# Minibinder mutations against an Eggerthellaceae VOC domain protein

The site on this VOC domain-containing protein from Eggerthellaceae posed a mixed chemical problem. A binder had to cover methionines and other nonpolar side chains on the target's helices, while also accommodating an exposed stretch of backbone and scattered charges of both signs.

Target sequence: MYETIFNKWGPDQLSYTVKDIDAAVQEFYELFGAGPFLKMGPLHYESCTVRGEEADPEIVIALGMWGPMQVEFVQKTNDEAMLFDENGYGFNHVNVIVDNYDEAIAYLKEHGYEVGQEMHSSGKPIAYVDTMCGENIGHHIEIHEYNPVIDMTKKAREIWDGKSPWMDLQTVIAAMKES

Starting binder: SLIERLIDFVENDPDLNAGAFFSSDKDYIAIFFEFSESIYPLIIDADSSDEEVVEQLKFVVKQMKENGYDEDLKELKDALKNNGMEDLLEEIES

Predicted complex (target, then binder):
Amino acid sequence: MYETIFNKWGPDQLSYTVKDIDAAVQEFYELFGAGPFLKMGPLHYESCTVRGEEADPEIVIALGMWGPMQVEFVQKTNDEAMLFDENGYGFNHVNVIVDNYDEAIAYLKEHGYEVGQEMHSSGKPIAYVDTMCGENIGHHIEIHEYNPVIDMTKKAREIWDGKSPWMDLQTVIAAMKES
Amino acid sequence: SLIERLIDFVENDPDLNAGAFFSSDKDYIAIFFEFSESIYPLIIDADSSDEEVVEQLKFVVKQMKENGYDEDLKELKDALKNNGMEDLLEEIES
Repeated sequence: MYETIFNKWGPDQLSYTVKDIDAAVQEFYELFGAGPFLKMGPLHYESCTVRGEEADPEIVIALGMWGPMQVEFVQKTNDEAMLFDENGYGFNHVNVIVDNYDEAIAYLKEHGYEVGQEMHSSGKPIAYVDTMCGENIGHHIEIHEYNPVIDMTKKAREIWDGKSPWMDLQTVIAAMKES
Repeated sequence: SLIERLIDFVENDPDLNAGAFFSSDKDYIAIFFEFSESIYPLIIDADSSDEEVVEQLKFVVKQMKENGYDEDLKELKDALKNNGMEDLLEEIES
């Protein structure tokens, strides 16, 4: 039986680069019933390099559930570089939560894929691996270790009444504390 | 500990719209500051030292200063002062 270190790790998020995050949230709400979405930012990474050069992008994000998958919208709000500048708006990457960042990165590098963007947030590394140019992949892969924010969107979906594409963070935080 | 003081501050300050929760495995504390100009998620390892927590807060202040989030910085400073945390405020501004 063929096994890799990625046998136990799979995609948990679809991420879209968008021009207008409010419009994107509304469209996915209306078309797919996705949500509710939690908005965060503007925010900056503790460090960021894109293609080996330092950058300081500012982003706003929205996170919500579409069926079993989290959807992320990312809107860059300054002129600093992000890897997704190379690809334009739309679906950009799949996120994979791993339990060992260094091993995951090393594995992908050994198979010929380069890290296109590396960041730190809350003292933890995050990478976009440049798999978009791969013949059969066609998107980047984001690698980071567990972060409790993933569980917030699942909780938000559980308590959602469906009447707005948005949910305020304090409502979700209260529900997380009750769990 | 500073984590305990910070959670108490976040949950009880009437002027700062903020909240916190522990991850289900209790390894992480997520704190969300909902300021006038931004919403900052701050994820802290539950076993962080006071010094490690201070360094994370220094980064938040540094980003506010460098990126012109002056209302947010004022809101944070005022909330810390009003809750008897001036010692922390002095440290994170240094």

All structures and binding changes here were computed, and none was confirmed by measurement.

The 94-residue starting binder met the target mainly through three strands and its second helix. Each variant was built on and compared with the reference, meaning the best design up to that point. Mutations always refer to the binder.

## E11→Q + A20→S + S38→A + L42→F

Carrying these four mutations, the binder was predicted to bind far worse than the reference. No reliable complex emerged. In helix 1, E11 had formed a salt bridge with target K177, which neutral glutamine could not reproduce. Loop residue S38 had rested against target P42, while A20 and L42 had only grazed the target. Losing the charge pair may have mattered, but no mutation was tested alone.

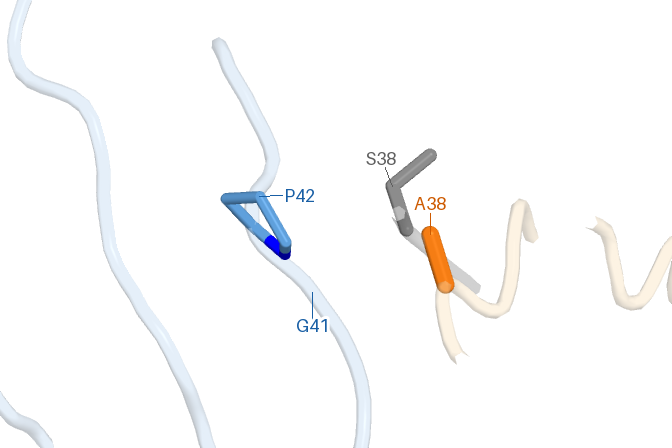
S38→A beside target G41 and P42, with the old side chain gray, the new one orange and target residues blue. Here and below, any dashes link polar atoms that lie close in one sampled model; the text counts only contacts that most of the models share.

## Y28→L + F32→I + E37→Q + I39→E

The predicted effect of this set on binding was strongly negative, and the binder could not be placed with confidence. On strand 2, Y28 had covered target Y146 and P148, and F32 had filled a nonpolar patch. E37 was peripheral. On strand 3, I39 had lain against target M40 and L169, so glutamate there plausibly put a charge where burial was costly.

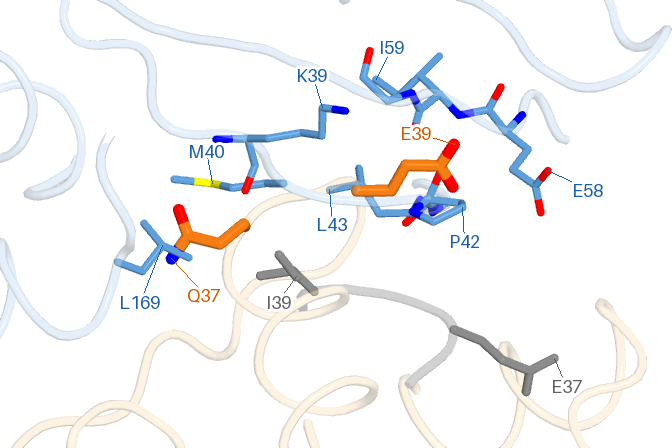
I39→E and E37→Q laid onto the earlier pose, near target M40, P42 and L169.

## E37→V + S38→E + I39→K + D45→Q

Against the reference, this variant came out far worse in predicted binding, again without a trustworthy pose. Besides altering the loop beside target P42, it put the opposite charge at position 39 and removed the acid with which D45 had paired with target K124. Both charged replacements of I39 had now fared badly, although always alongside other mutations.

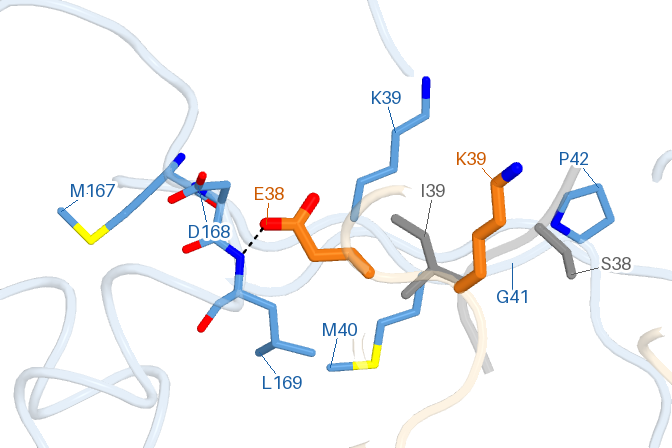
I39→K and S38→E near target M40, G41, P42 and L169.

## Y69→F

With Y69→F, predicted binding weakened sharply. This loop tyrosine had leaned on target P42 and hydrogen-bonded to target E58, whereas phenylalanine held no lasting contact. The E34 hydrogen bond to target Q170 also disappeared, although N17 and A18 gained bonds to that residue. Since only a hydroxyl was removed, its bond to the carboxylate probably anchored this edge of the interface.

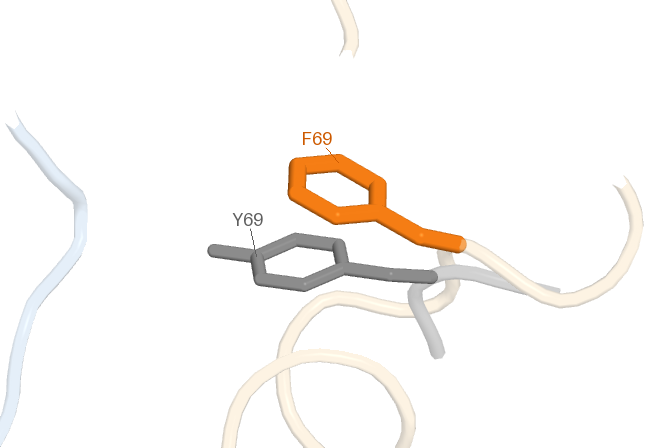
Y69→F, with the old binder laid onto the new pose and no target residue close enough to draw.

## A18→S

The A18→S variant had a much lower predicted affinity than the reference. Alanine and serine alike only brushed target Q170 from strand 1, so local contacts did not explain the drop. Elsewhere, a few contacts formed, but E34 lost both target L169 and Q170, suggesting a subtle change in how the sheet sat.

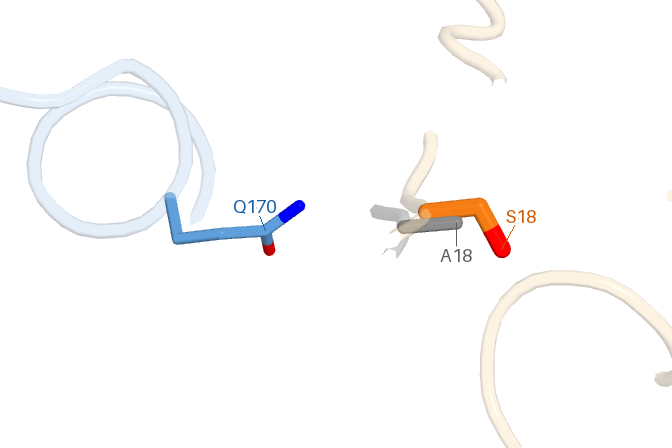
A18→S beside target Q170.

## F21→V

Making F21→V sent predicted binding steeply down. From strand 1, the phenyl ring had spanned target P148, M152, I173 and M176, while valine reached only the last two. The E34 bond to target Q170 was lost here too. This broad hydrophobic patch apparently needed more than a short branched side chain could cover.

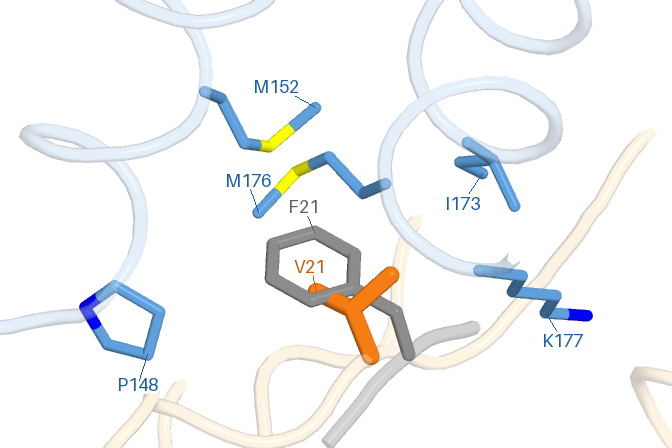
F21→V among target P148, M152, I173, M176 and K177.

## I39→T + Q63→I + E66→K + N67→H

Carrying these mutations, the binder was predicted to bind better than the reference, and all four were carried forward. I39 had touched target M40 and L169 and shared a backbone hydrogen bond with target G41. Threonine kept the M40 contact, hydrogen-bonded to the G41 backbone and made a backbone-to-backbone bond with target P42. Its small, branched, hydroxyl-bearing side chain seemed suited to a spot where nonpolar surface adjoined exposed backbone.

In helix 2, I63 lay against target H44, as glutamine had. E66 had made no stable contact, but K66 formed a salt bridge with target D56, replacing a like charge with a complementary one. H67 kept asparagine's hydrogen bond to target H44 and added one to D56. Binder Y69 also engaged target H44, and the G19 backbone bonded to target Q170. The gain could not be assigned to any one mutation.

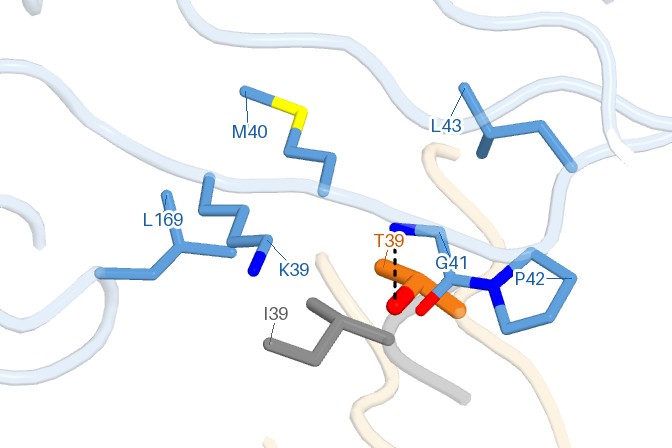
I39→T beside target M40, G41, P42 and L169.

## S94→A

The computed effect of S94→A on binding was neutral, and the reference was kept. Neither side chain engaged the target from the binder's C terminus, so the hydroxyl had no interface role to lose.

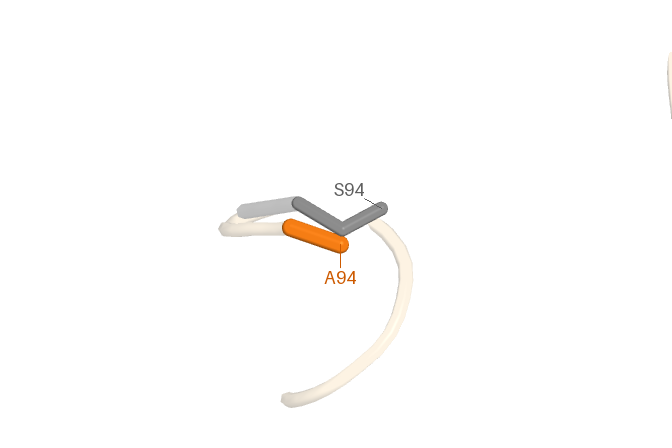
S94→A, with no target residue close enough to draw.

## A18→M + Y28→L + E34→K + F59→L

Compared with the reference, this combination was predicted to bind far worse. M18 still only skimmed target Q170, L28 kept target Y146 and added P148, and L59 stayed against target E46. The clearest local loss was on strand 2, where E34 had touched target L169 and hydrogen-bonded to Q170, and lysine did neither. The G19 bond to target Q170 vanished too. The charge reversal was thus a likely contributor, though not an isolated one.

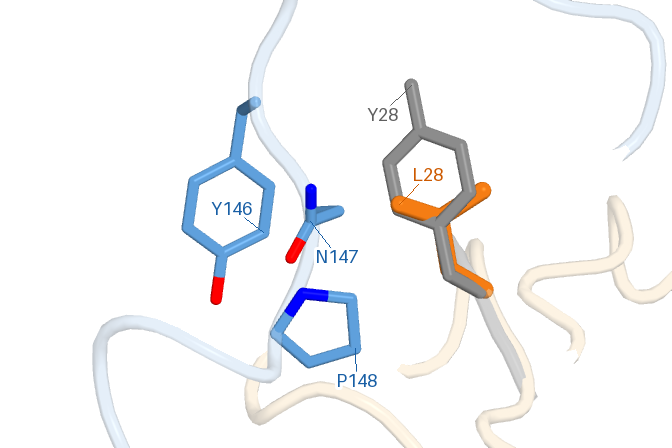
Y28→L beside target Y146, N147 and P148.

## F21→W + T39→F + F59→R + H67→L

With these four mutations, modelled binding fell greatly, and no dependable arrangement of the two chains was found. Tryptophan may have crowded the patch that F21 had fitted. F39 lacked threonine's hydroxyl, L67 could not make histidine's bonds to target H44 and D56, and R59 placed a positive charge near target E46. Their separate effects remained unknown.

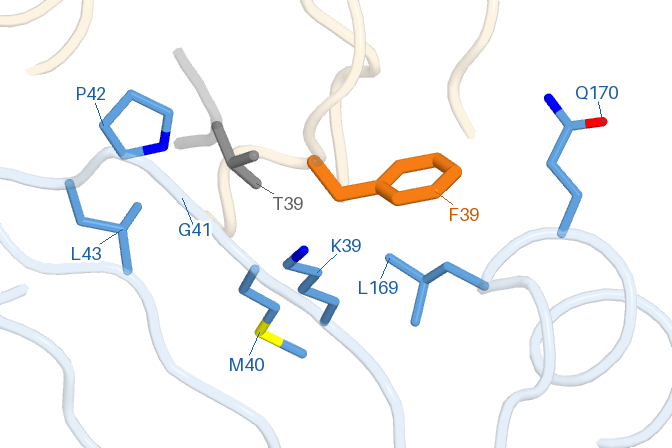
T39→F near target M40, G41, P42 and L169.

## F32→I

The F32→I variant had a higher predicted affinity and became the reference. Phenylalanine had touched target M40, V149, M152, L169 and I173, whereas isoleucine touched only I173. Meanwhile, Y28 regained target P148 and I43 reached target N147. A smaller side chain that favors strands may have let the sheet settle more comfortably. The same mutation had appeared earlier in a poorly scoring set, showing how a group can conceal a useful change.

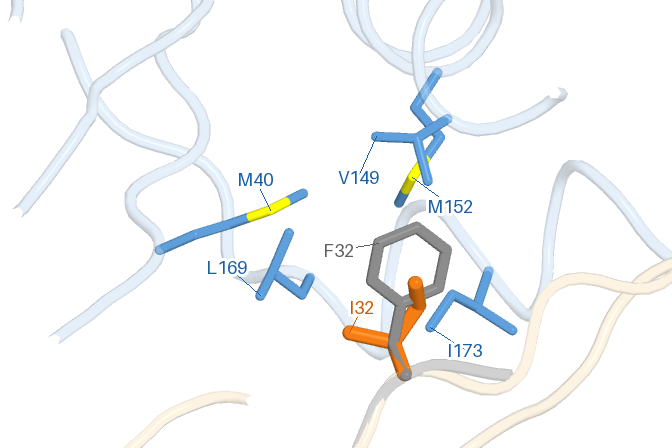
F32→I amid target M40, V149, M152, L169 and I173.

## A18→I + S23→E + E34→R + T39→I

Introducing this set drove predicted binding far down. I18 lost its faint contact with the target, and E23 gave up the contacts that the loop serine had made with target Y146 and P148. R34 scarcely reached target Q170, echoing the earlier lysine. I39 returned to target L169 and its backbone bond with G41, but lacked threonine's hydroxyl. The E11 salt bridge also broke, so the damage appeared widespread.

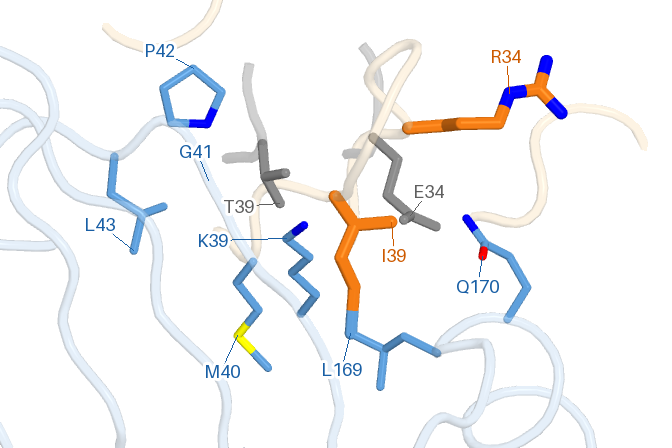
T39→I and E34→R near target M40, G41, P42, L169 and Q170.

## E37→Q

Carrying E37→Q, the binder was expected to bind like the reference, which stayed in place. Both residues made only glancing contact with target P42, so the charge on this loop position seemed dispensable.

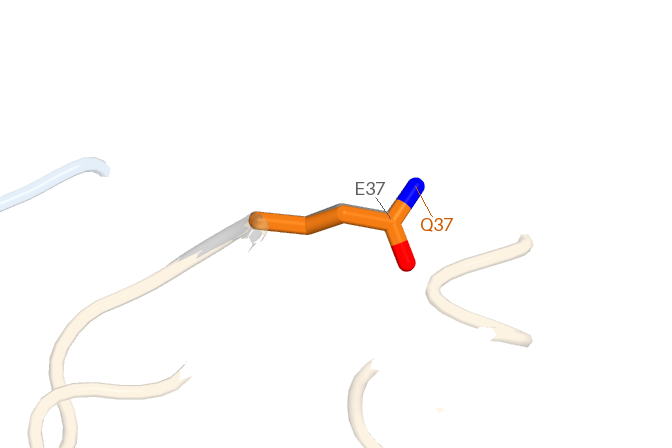
E37→Q, with no target residue close enough to draw.

## L73→F

The predicted effect of L73→F was neutral, and it was not adopted. Neither residue held a contact with the target from helix 3. Contacts appeared elsewhere, including binder I32 with target M152, but brought no evident benefit.

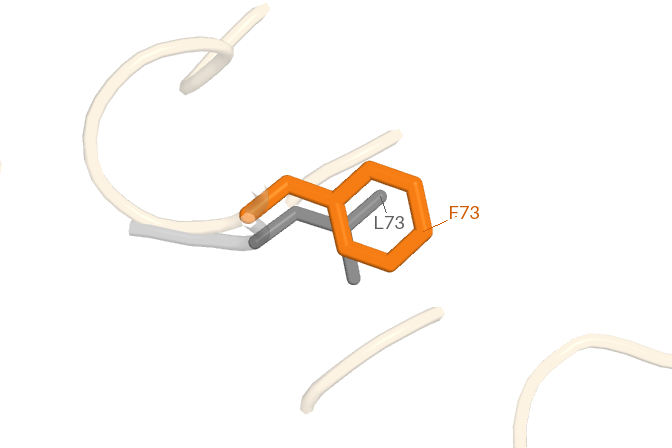
L73→F, with no target residue close enough to draw.

## F59→N

Set against the reference, F59→N was about equivalent in predicted binding and was not retained. Asparagine lay against target E46 as phenylalanine had, and binder I63 also reached that residue. An aromatic ring apparently offered little advantage beside this acidic side chain.

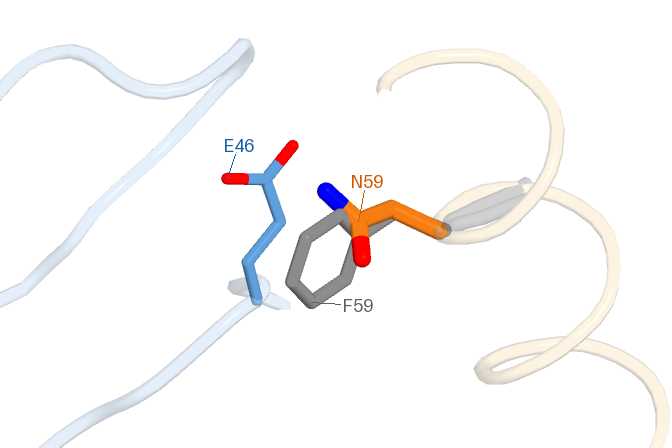
F59→N beside target E46.

## E11→L + S23→R + I32→M + I43→M

With this combination, predicted binding weakened greatly. L11 touched target K177 without the salt bridge, while R23 left target Y146 and P148 to pair with D151. M32 added target M40 and M152. M43 kept its backbone bond to target S122 but swung from N147 and P148 toward K124 and Y146. Binder F21 lost target P148 and I173, suggesting that the longer side chains won their contacts at the expense of the central fit.

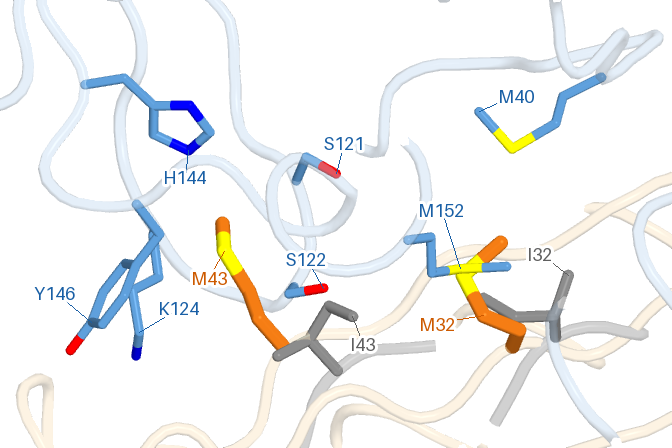
I43→M and I32→M near target M40, S122, K124, Y146 and M152.

## I43→T

The I43→T variant had a predicted affinity similar to that of the reference and was not carried forward. On strand 3, threonine preserved the backbone bond to target S122 and the contacts with N147 and P148. The shared branched shape probably mattered more than hydrophobicity.

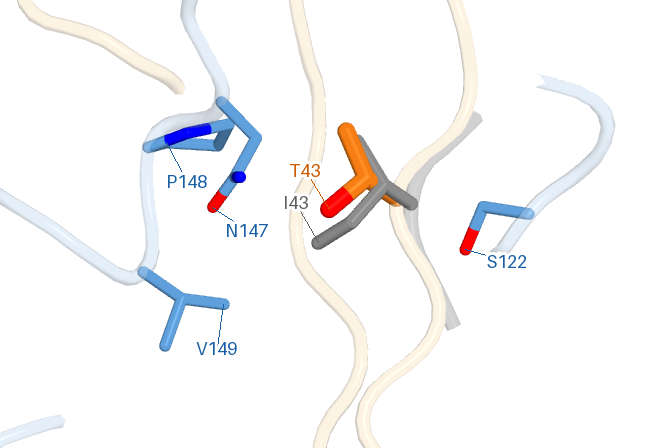
I43→T beside target S122, N147, P148 and V149.

## A18→N + S23→Y + L42→S + H67→S

Making these mutations brought predicted binding down sharply, and the binder shifted on the target. Y23 lay against target I173, M176 and K177, away from serine's former partners. N18 and S42 made no lasting contact, and S67 lost histidine's bonds to target H44 and D56. The E11 salt bridge went as well. A bulkier position 23 and a weakened helix 2 anchor may together have favored the displacement.

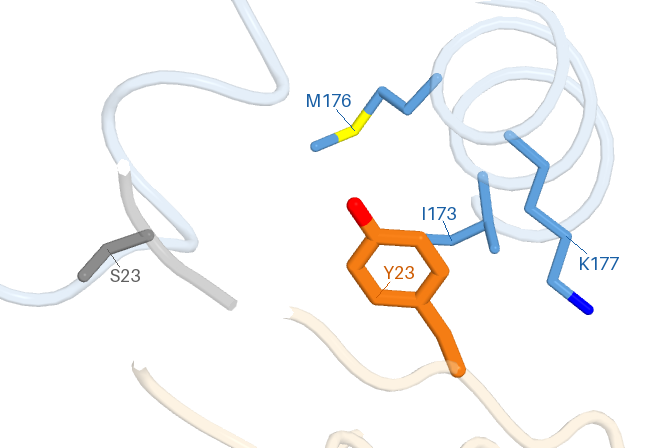
S23→Y near target I173, M176 and K177, with the old binder laid onto the new pose.

## The resulting design

The best design carried F32→I + I39→T + Q63→I + E66→K + N67→H. It was predicted to bind better than the start, with a confidently modelled interface.

Final binder: SLIERLIDFVENDPDLNAGAFFSSDKDYIAIIFEFSESTYPLIIDADSSDEEVVEQLKFVVKIMKKHGYDEDLKELKDALKNNGMEDLLEEIES

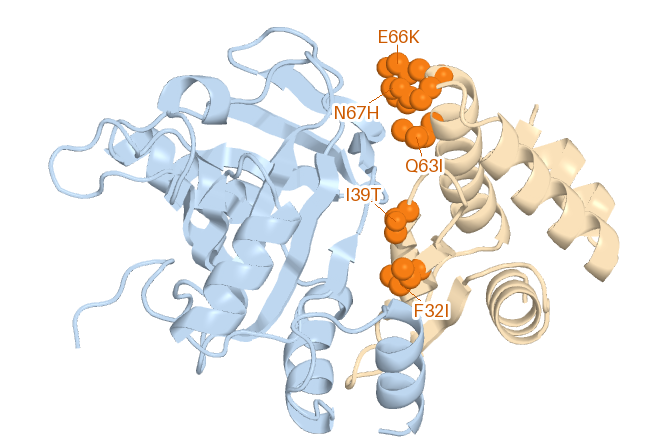
The final complex, with the target pale blue, the binder pale orange and side chains differing from the start as orange spheres.

## What the predictions favored at this site

Against the target's hydrophobic helical patch, the predictions favored phenylalanine at binder position 21 and the more compact isoleucine at 32. They also favored alanine at 18 over serine, and tyrosine at 69, whose hydroxyl bonded to target E58 and H44.

Support for the other positions came mostly from combined mutations. The preferred arrangement had T39 bonding to the target backbone at G41 and P42, and I63, K66 and H67 gathered around target H44 and D56. It kept a small S23 and three binder acids: E11 for target K177, E34 for target Q170 and D45 for target K124. Position 43 accepted isoleucine or threonine, and positions 37, 59, 73 and 94 tolerated the single changes tried.

The predictions argued against shrinking F21 or removing the Y69 hydroxyl and, less directly, against charge at 39, basic residues at 34 and large or charged ones at 23. Extra contacts alone were a poor guide to predicted affinity.